Changing a nanobody against a short subunit dehydrogenase

The starting design is a 120-residue nanobody set against a short subunit dehydrogenase from Hyphomicrobiales, possibly just one domain of it. All structures and outcomes here come from a predictive model, with no experimental check.

Target: MIKDKVIIITGASSGIGEATAKQLASKGGKVVLGARRIDKLKQISEDIVAAGGQAVYQELDVTNPAHSKAIAALAQESFGRVDAIFLMPASCRHRRFRPLR

Starting nanobody: QVQLQESGGGLVQPGGSLRLSCAASGSTISDYLMGWYRQDPGKGRELVALIKPDGSINYAGSVKGRFTISRDNAKNTVYLEMSSLKPEDTAVYYCNALLDYKDYGSAMFWGQGTQVTVSS

In silico complex, binder last:
């Protein structure tokens, strides 16, 4: 079901976002990674591509409509469609016994 | 933006060899992650080989030892040398370029594909 689907993932530099992107790509999904800090996105994208998946990335501030338009255009340019947008939480709180937020 | 043109596909007998070329124009490829993908009708594109700007290379397990990717930055061209070809290597082969816009993001670009047919 995921194979050949083009999925935009916001908050993709978070732990949950990264895990989601890598799992979707491993199932044949084409992932378009968006977050504010692009250095982490670059590493995630490189990991996906090295594993045989397909990924592109772009800076994305979800409060900026121009960024939302630009990442949709990137998905269209690189993969020809947009099938889904996944809105990921900014952070994960459960992995180190830290308080919930 | 970069434009990619594949050539060198064709019909070959099992055990044969082919050399695919991917000529790039519109941008120099020296800083790109370049690759070859292949696709059967009705299936997704499958990675065959990647070559990074630093020269490091990754192959799909099914082609390791039989295919060699290389790049010639002076000719702005990427190659796929295919040997010991098998019927299961039959596919459309696509050249791929991944551009990294350092402060902004990345984008992928594709060629039109070249058909390789290995007839048994």
């Amino acid at each position: 079901m995921i194979k050949d689907k083009v999925i935009i993932i916001t908050g993709a530099s978070s732990g949950i976002g990264e895990a989601t992107a890598k799992q979707l790509a491993s199932k044949g999904g084409k992932v378009v990674l968006g977050a504010r800090r692009i250095d982490k996105l670059k590493q995630i994208s490189e990991d996906i591509v090295a594993a045989g998946g397909q990924a592109v990335y772009q800076e994305l501030d979800v409060t900026n409509p121009a960024h939302s338009k630009a990442i949709a255009a990137l998905a269209q340019e690189s993969f020809g469609r947009v099938d889904a947008i996944f809105l990921m939480p900014a952070s994960c709180r459960h992995r180190r016994f830290r308080p919930l937020r | 933006q970069v434009q990619l043109q594949e050539s060198g596909g064709g019909l070959v007998q099992p055990g044969g060899s082919l050399r695919l070329s991917c000529a790039a124009s519109g941008s120099t490829i020296s800083d790109y992650l370049m690759g070859w993908y292949r696709q059967d009708p009705g299936k997704g594109r499958e990675l065959v080989a990647l070559i990074k700007p630093d020269g490091s290379i990754n192959y799909a397990g099914s082609v390791k030892g039989r295919f060699t990717i290389s790049r010639d930055n002076a000719k702005n061209t990427v190659y796929l040398e295919m040997s010991s070809l098998k019927p299961e290597d039959t596919a459309v082969y696509y050249c791929n370029a991944l551009l990294d816009y350092k402060d902004y993001g990345s984008a992928m670009f594709w060629g039109q594909g070249t058909q390789v047919t290995v007839s048994s």

Numbering runs sequentially along each chain, without an antibody scheme. The binder's CDR3 loop lies along a target strand, where Y104 and S106 form backbone hydrogen bonds with target E59 and Y57. Binder D100 sits by target K42 and Y57, and M108 rests on target Q54, V56 and F79. Binder CDR2 residues L50 and N58 meet target V49 and A50, while framework residues L47 and W110 reach target G52, Q54 and S78. This design is the initial running best, and each round starts from the running best.

Round 1 combines L33→Y in CDR1 with D103→K, Y104→L and G105→L in CDR3. Apart from the backbone bond of Y104, these residues only graze the target. The variant ranks far lower and has no reliable pose. Leucine may crowd the strand at 105, but four changes leave the cause open.

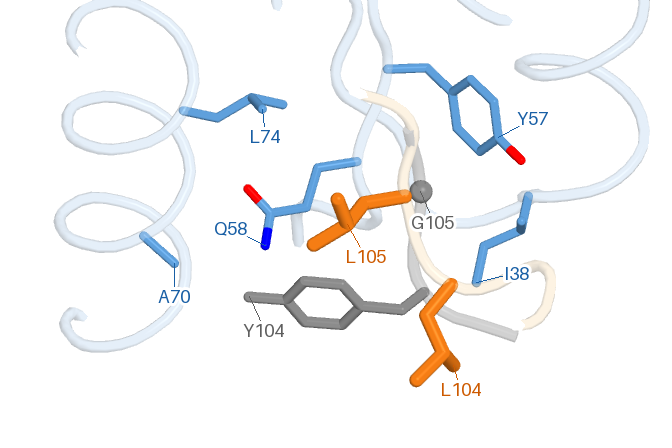
Y104→L and G105→L near target I38, Y57 and Q58, with old side chains gray, new ones orange and target residues blue. Dashes in these pictures mark polar contacts in a single prediction; the text counts only contacts that most of the models share.

Round 2 pairs L50→F with Y104→V, at residues touching target V49 and E59 respectively. Predicted affinity is lower. F50 adds contact with target A50 and V104 keeps the backbone bond, so the contacts do not explain the drop.

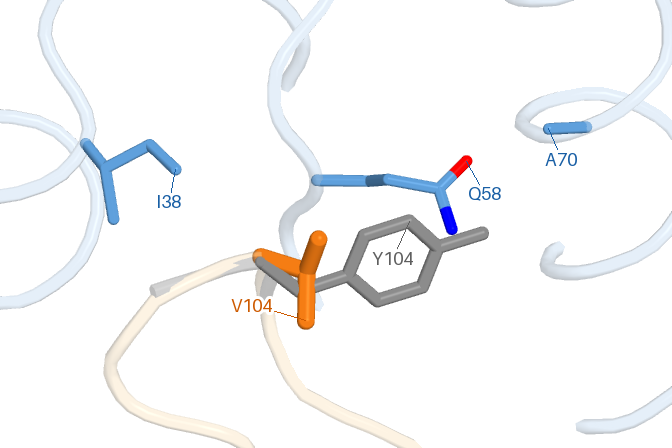
Y104→V with target I38, Q58 and A70.

Round 3 makes D100→W and M108→T. The aspartate forms a salt bridge with target K42, and the methionine covers target V56 and F79. The calculation strongly disfavors the pair, finding no dependable pose. Tryptophan may be too bulky, or threonine too short.

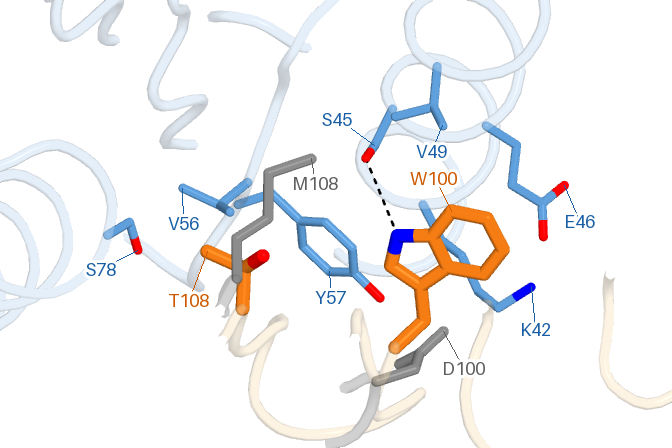
D100→W and M108→T among target K42, E46, V56 and Y57.

Round 4 brings T28→S, D100→H, A107→R and M108→Q. T28 has no lasting target contact, D100 pairs with target K42 but lies near the like-charged E46, A107 brushes target L74, and M108 covers target V56 and F79. The variant ranks higher and becomes the running best. H100 gives up the salt bridge but keeps the packing and a hydrogen bond to target Y57. R107 lies against target L74 and pairs with E77, while Q108 still covers target V56 and F79. Relieved repulsion and the arginine's reach are plausible reasons, though neither is isolated.

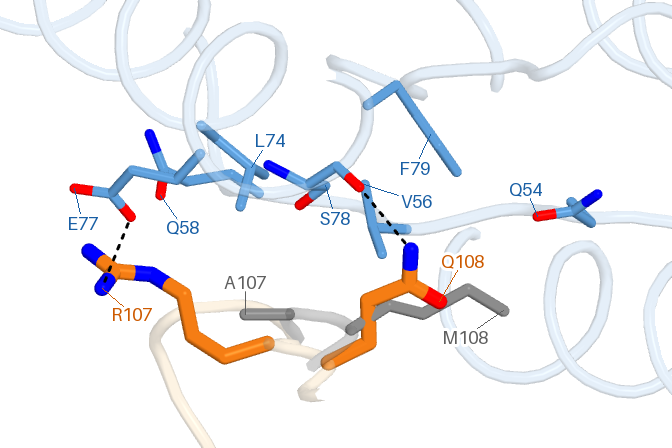
A107→R and M108→Q beside target V56, L74, E77 and F79.

Round 5 tries S106→L and R107→A. The serine hydrogen-bonds to the backbone of target Y57, and the arginine touches target L74 and E77. Predicted affinity falls sharply, with no trustworthy pose. Alanine is tolerated at 107 in the starting design, so suspicion falls on leucine, which lacks serine's hydroxyl.

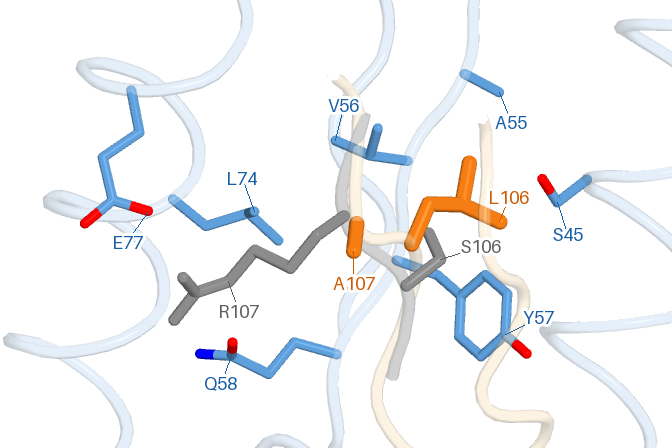
S106→L and R107→A, overlaid on the earlier pose, near target Y57, L74 and E77.

In round 6, L50→P and R107→L replace residues resting on target V49 and L74 respectively. The variant ranks much lower, and its placement is uncertain. Proline could distort the binder strand leading into CDR2, and leucine lacks arginine's polar tip.

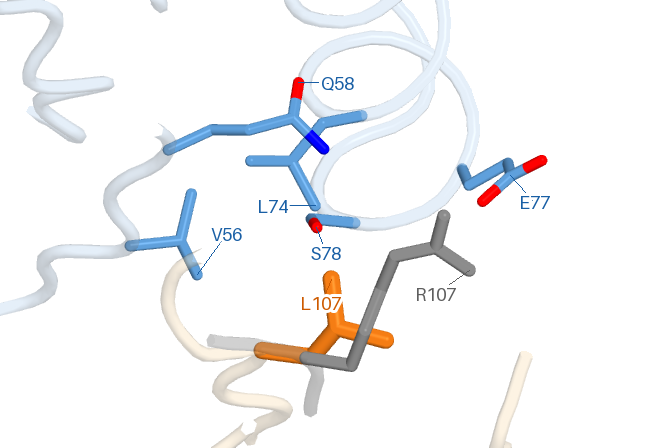
R107→L with target Q58, L74 and E77.

Round 7 makes just L99→R, at a CDR3 residue with no steady hold on the target. The change is expected to enhance affinity and joins the running best. R99 makes no steady contact either, and binder R107 loses its salt bridge to target E77, now hydrogen-bonding to target Q58. The contacts do not account for the gain, which may come through loop shape or overall charge.

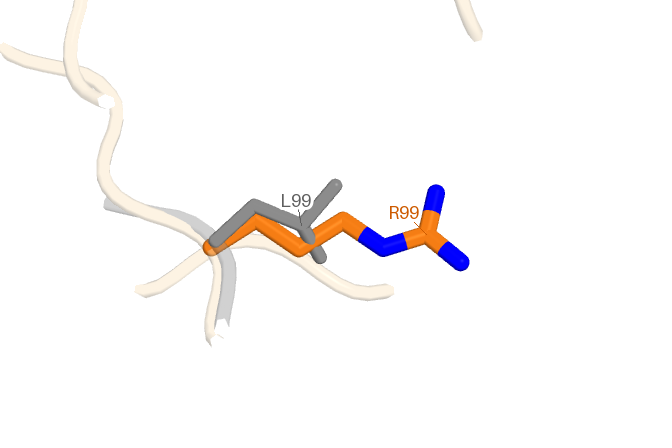
L99→R, with no target residue close enough to draw.

Round 8 introduces R107→A and Q108→G, where the old side chains cover target L74, V56 and F79. The pair is predicted to diminish binding greatly, and no clear pose emerges. Trimming both probably leaves that nonpolar patch uncovered.

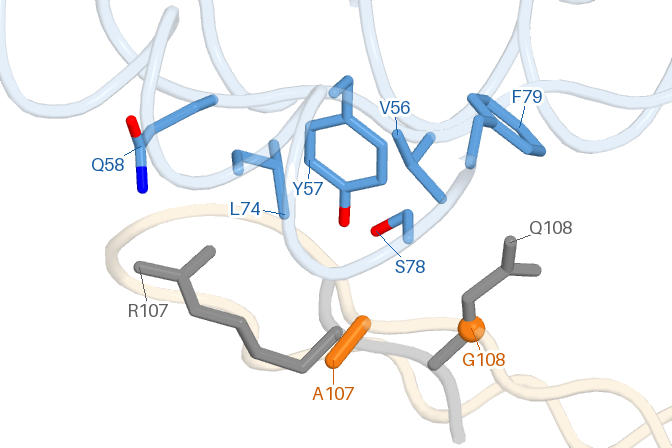
R107→A and Q108→G near target V56, L74 and F79.

Round 9 tests D103→E and G105→T. Both old residues skim target I38, with the glycine also near target Y57 and Q58. The result ranks far lower. T105 hydrogen-bonds to target Y57 and Q58, but binder R107 trades Q58 for target E77, and Q108 loses its packing on target V56 and S78. A side chain at 105 may push its neighbors out of place.

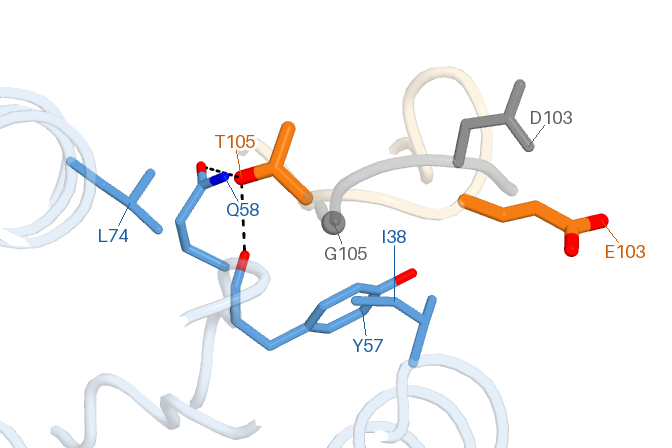
D103→E and G105→T with target I38, Y57 and Q58.

Round 10 couples K102→R, at a residue grazing target I38, with S106→D, at the serine bonded to target Y57. Predicted affinity is much lower, and the pose is unresolved. The first swap is conservative, so a charge pressed against the target backbone at 106 is the likelier cause.

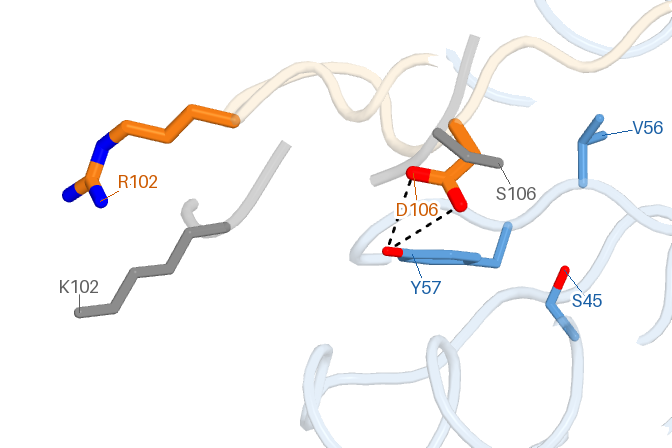
K102→R and S106→D with target S45, V56 and Y57.

Round 11 changes four CDR3 residues: L98→P, D103→R, Y104→I and G105→A. L98 lightly touches target A55 and V56, while the others lie along target I38 and Y57 to E59. The set is heavily disfavored by the calculation and yields no convincing pose. Adding proline and removing glycine could both restrict the loop's shape.

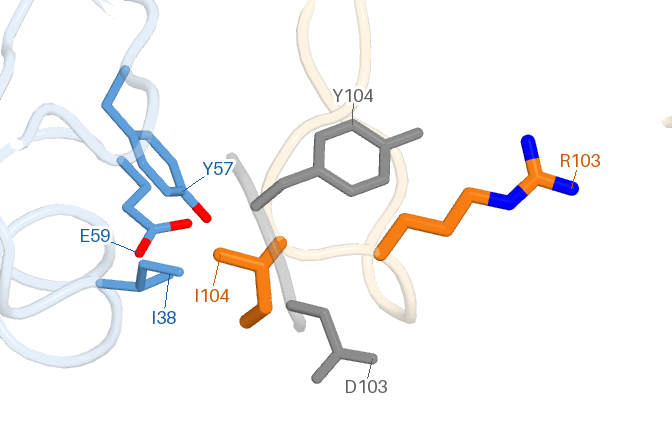
D103→R and Y104→I, overlaid on the earlier pose, near target I38, Y57 and E59.

Round 12 makes Y101→F and G105→R, both at residues in faint contact with target I38. The variant ranks far below the running best. R105 meets target Q58 and pairs with E77, while binder R107 also pairs with E77 but leaves target Q58 and L74. F101 has no steady contact. Again, filling 105 seems to displace a neighbor.

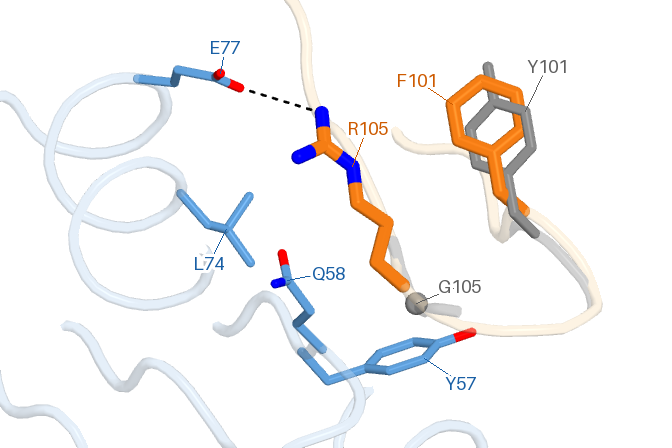
Y101→F and G105→R with target Q58, L74 and E77.

Round 13 tests H100→S alone, where histidine lies against target K42 and Y57. Predicted affinity is lower. Serine keeps the same partners and the hydrogen bond to target Y57, so the ring may simply fill the space better.

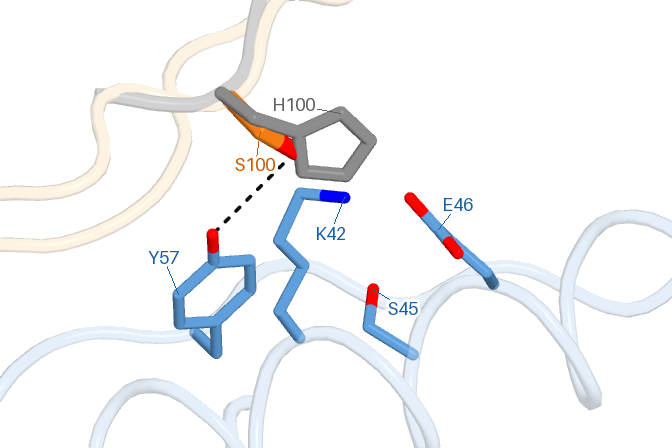
H100→S among target K42, E46 and Y57.

Round 14 applies Y104→G and G105→E, at the residue bonded to target E59 and the glycine beside target Q58. The pair is expected to reduce affinity substantially. G104 keeps the backbone bond, while E105 settles against target Q58 and binder R107 swaps that partner for target E77. Crowding at 105 and a looser backbone at 104 could both contribute.

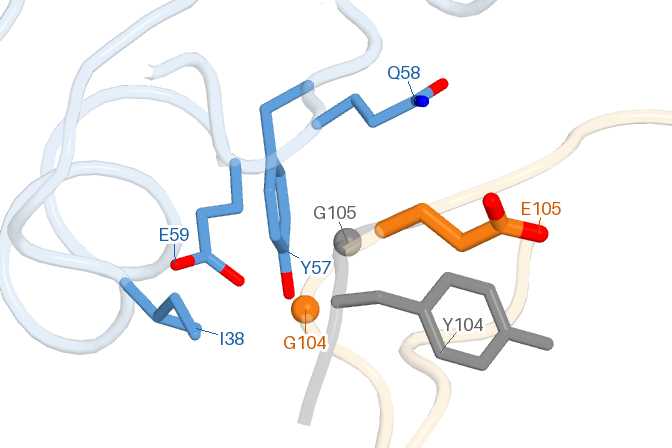
Y104→G and G105→E with target I38, Q58 and E59.

Round 15 isolates Y104→N, at the tyrosine whose backbone pairs with target E59. It ranks lower. N104 loses that bond and only brushes target Y57 and Q58. Since valine and glycine keep the bond in variants that also rank lower, tyrosine may offer something more, perhaps support for the loop.

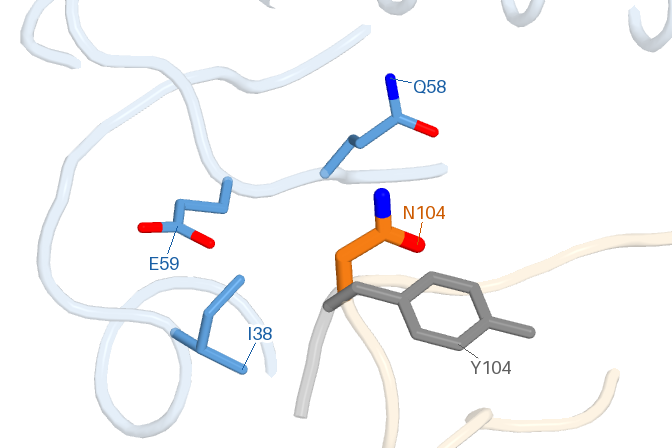
Y104→N with target I38, Q58 and E59.

Round 16 combines D103→S, Y104→V, S106→K and R107→P, across the stretch meeting target Y57 to E59 and L74. Predicted affinity drops steeply, leaving no credible pose. Lysine at 106 and proline at 107 could each disrupt the strand pairing.

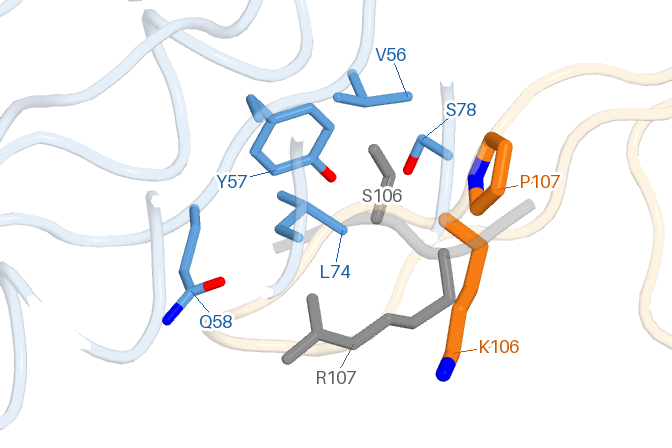
S106→K and R107→P near target V56, Y57 and L74.

Round 17 makes L33→Q and Q108→M. L33 grazes target V49, and Q108 covers target V56, S78 and F79. The pair is predicted to boost binding and enters the running best. Q33 remains peripheral. M108 keeps target V56 and F79 without the hydrogen bond to S78, and binder W110 regains its packing on target Q54. Methionine plausibly suits this nonpolar patch better, though Q33 may contribute.

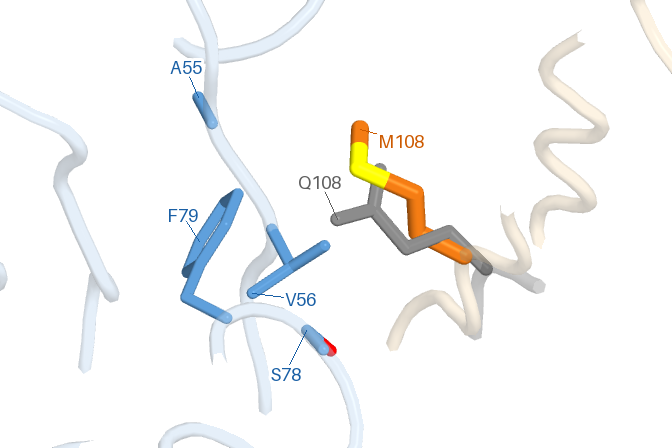
Q108→M with target V56, S78 and F79.

Round 18 brings Y104→I, S106→E, R107→L and M108→Y, at residues holding target E59, Y57, L74 and F79 respectively. The variant ranks far lower, without a settled pose. Too many central contacts change to single out one cause.

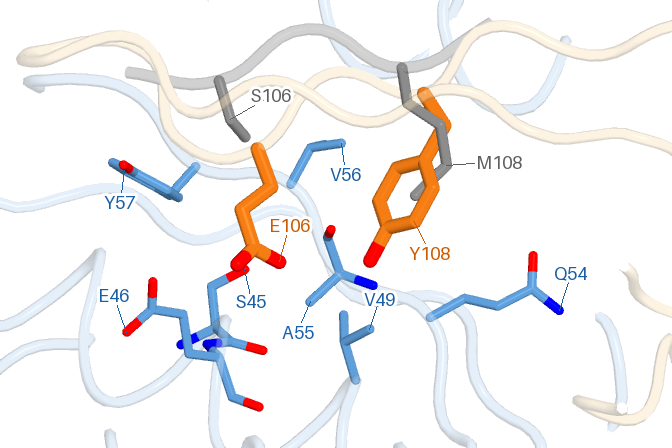
S106→E and M108→Y, overlaid on the earlier pose, near target Q54, V56 and Y57.

Round 19 pairs R107→A with M108→Y, replacing the side chains on target L74, V56 and F79. The calculation strongly disfavors it and cannot place it reliably. A rigid ring may fit poorly where methionine can bend, and alanine offers target L74 little cover.

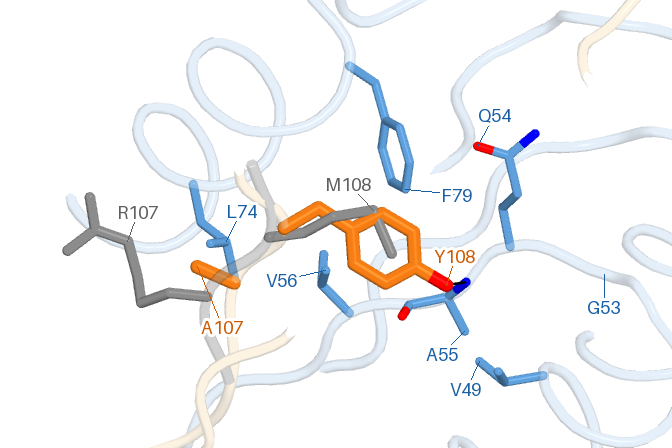
R107→A and M108→Y near target V56, L74 and F79.

The best design overall comes from round 17. It carries T28→S, L33→Q, L99→R, D100→H and A107→R, with methionine restored at 108. It ranks far above the start, and its predicted interface is confident.

Final nanobody: QVQLQESGGGLVQPGGSLRLSCAASGSSISDYQMGWYRQDPGKGRELVALIKPDGSINYAGSVKGRFTISRDNAKNTVYLEMSSLKPEDTAVYYCNALRHYKDYGSRMFWGQGTQVTVSS

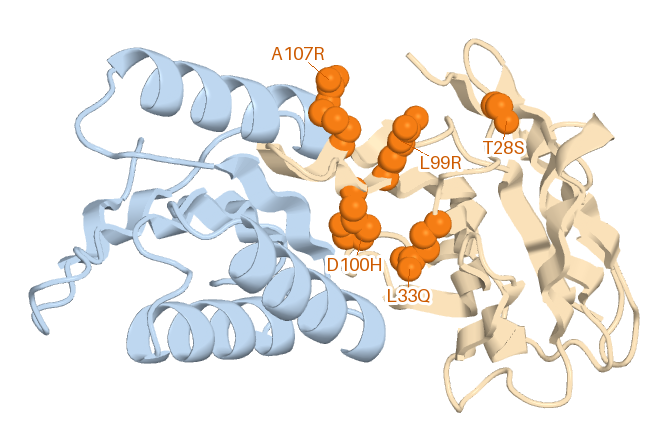
The whole final complex, target pale blue and binder pale orange, with side chains that differ from the start as orange spheres.

For this target, the predictions favor a CDR3 that pairs backbone to backbone with target Y57 and E59, using tyrosine at 104, glycine at 105 and serine at 106. Every variant replacing either of the last two ranks far lower, though always alongside other changes. Around that core, they favor histidine at 100 against target K42 and Y57, arginine at 107 over target L74, and a long, flexible side chain at 108, probably best as methionine, on target V56 and F79. Arginine at 99 is favored without steady contact, and binder L47, L50, N58 and W110 keep their flanking contacts.

The calculations argue against added bulk or charge at 105 and 106, short or aromatic residues at 108, and prolines near the interface, all on the evidence of combined changes. They also give little reason to chase a salt bridge with target E77, which appears in several much lower-ranked variants and is absent from the best design.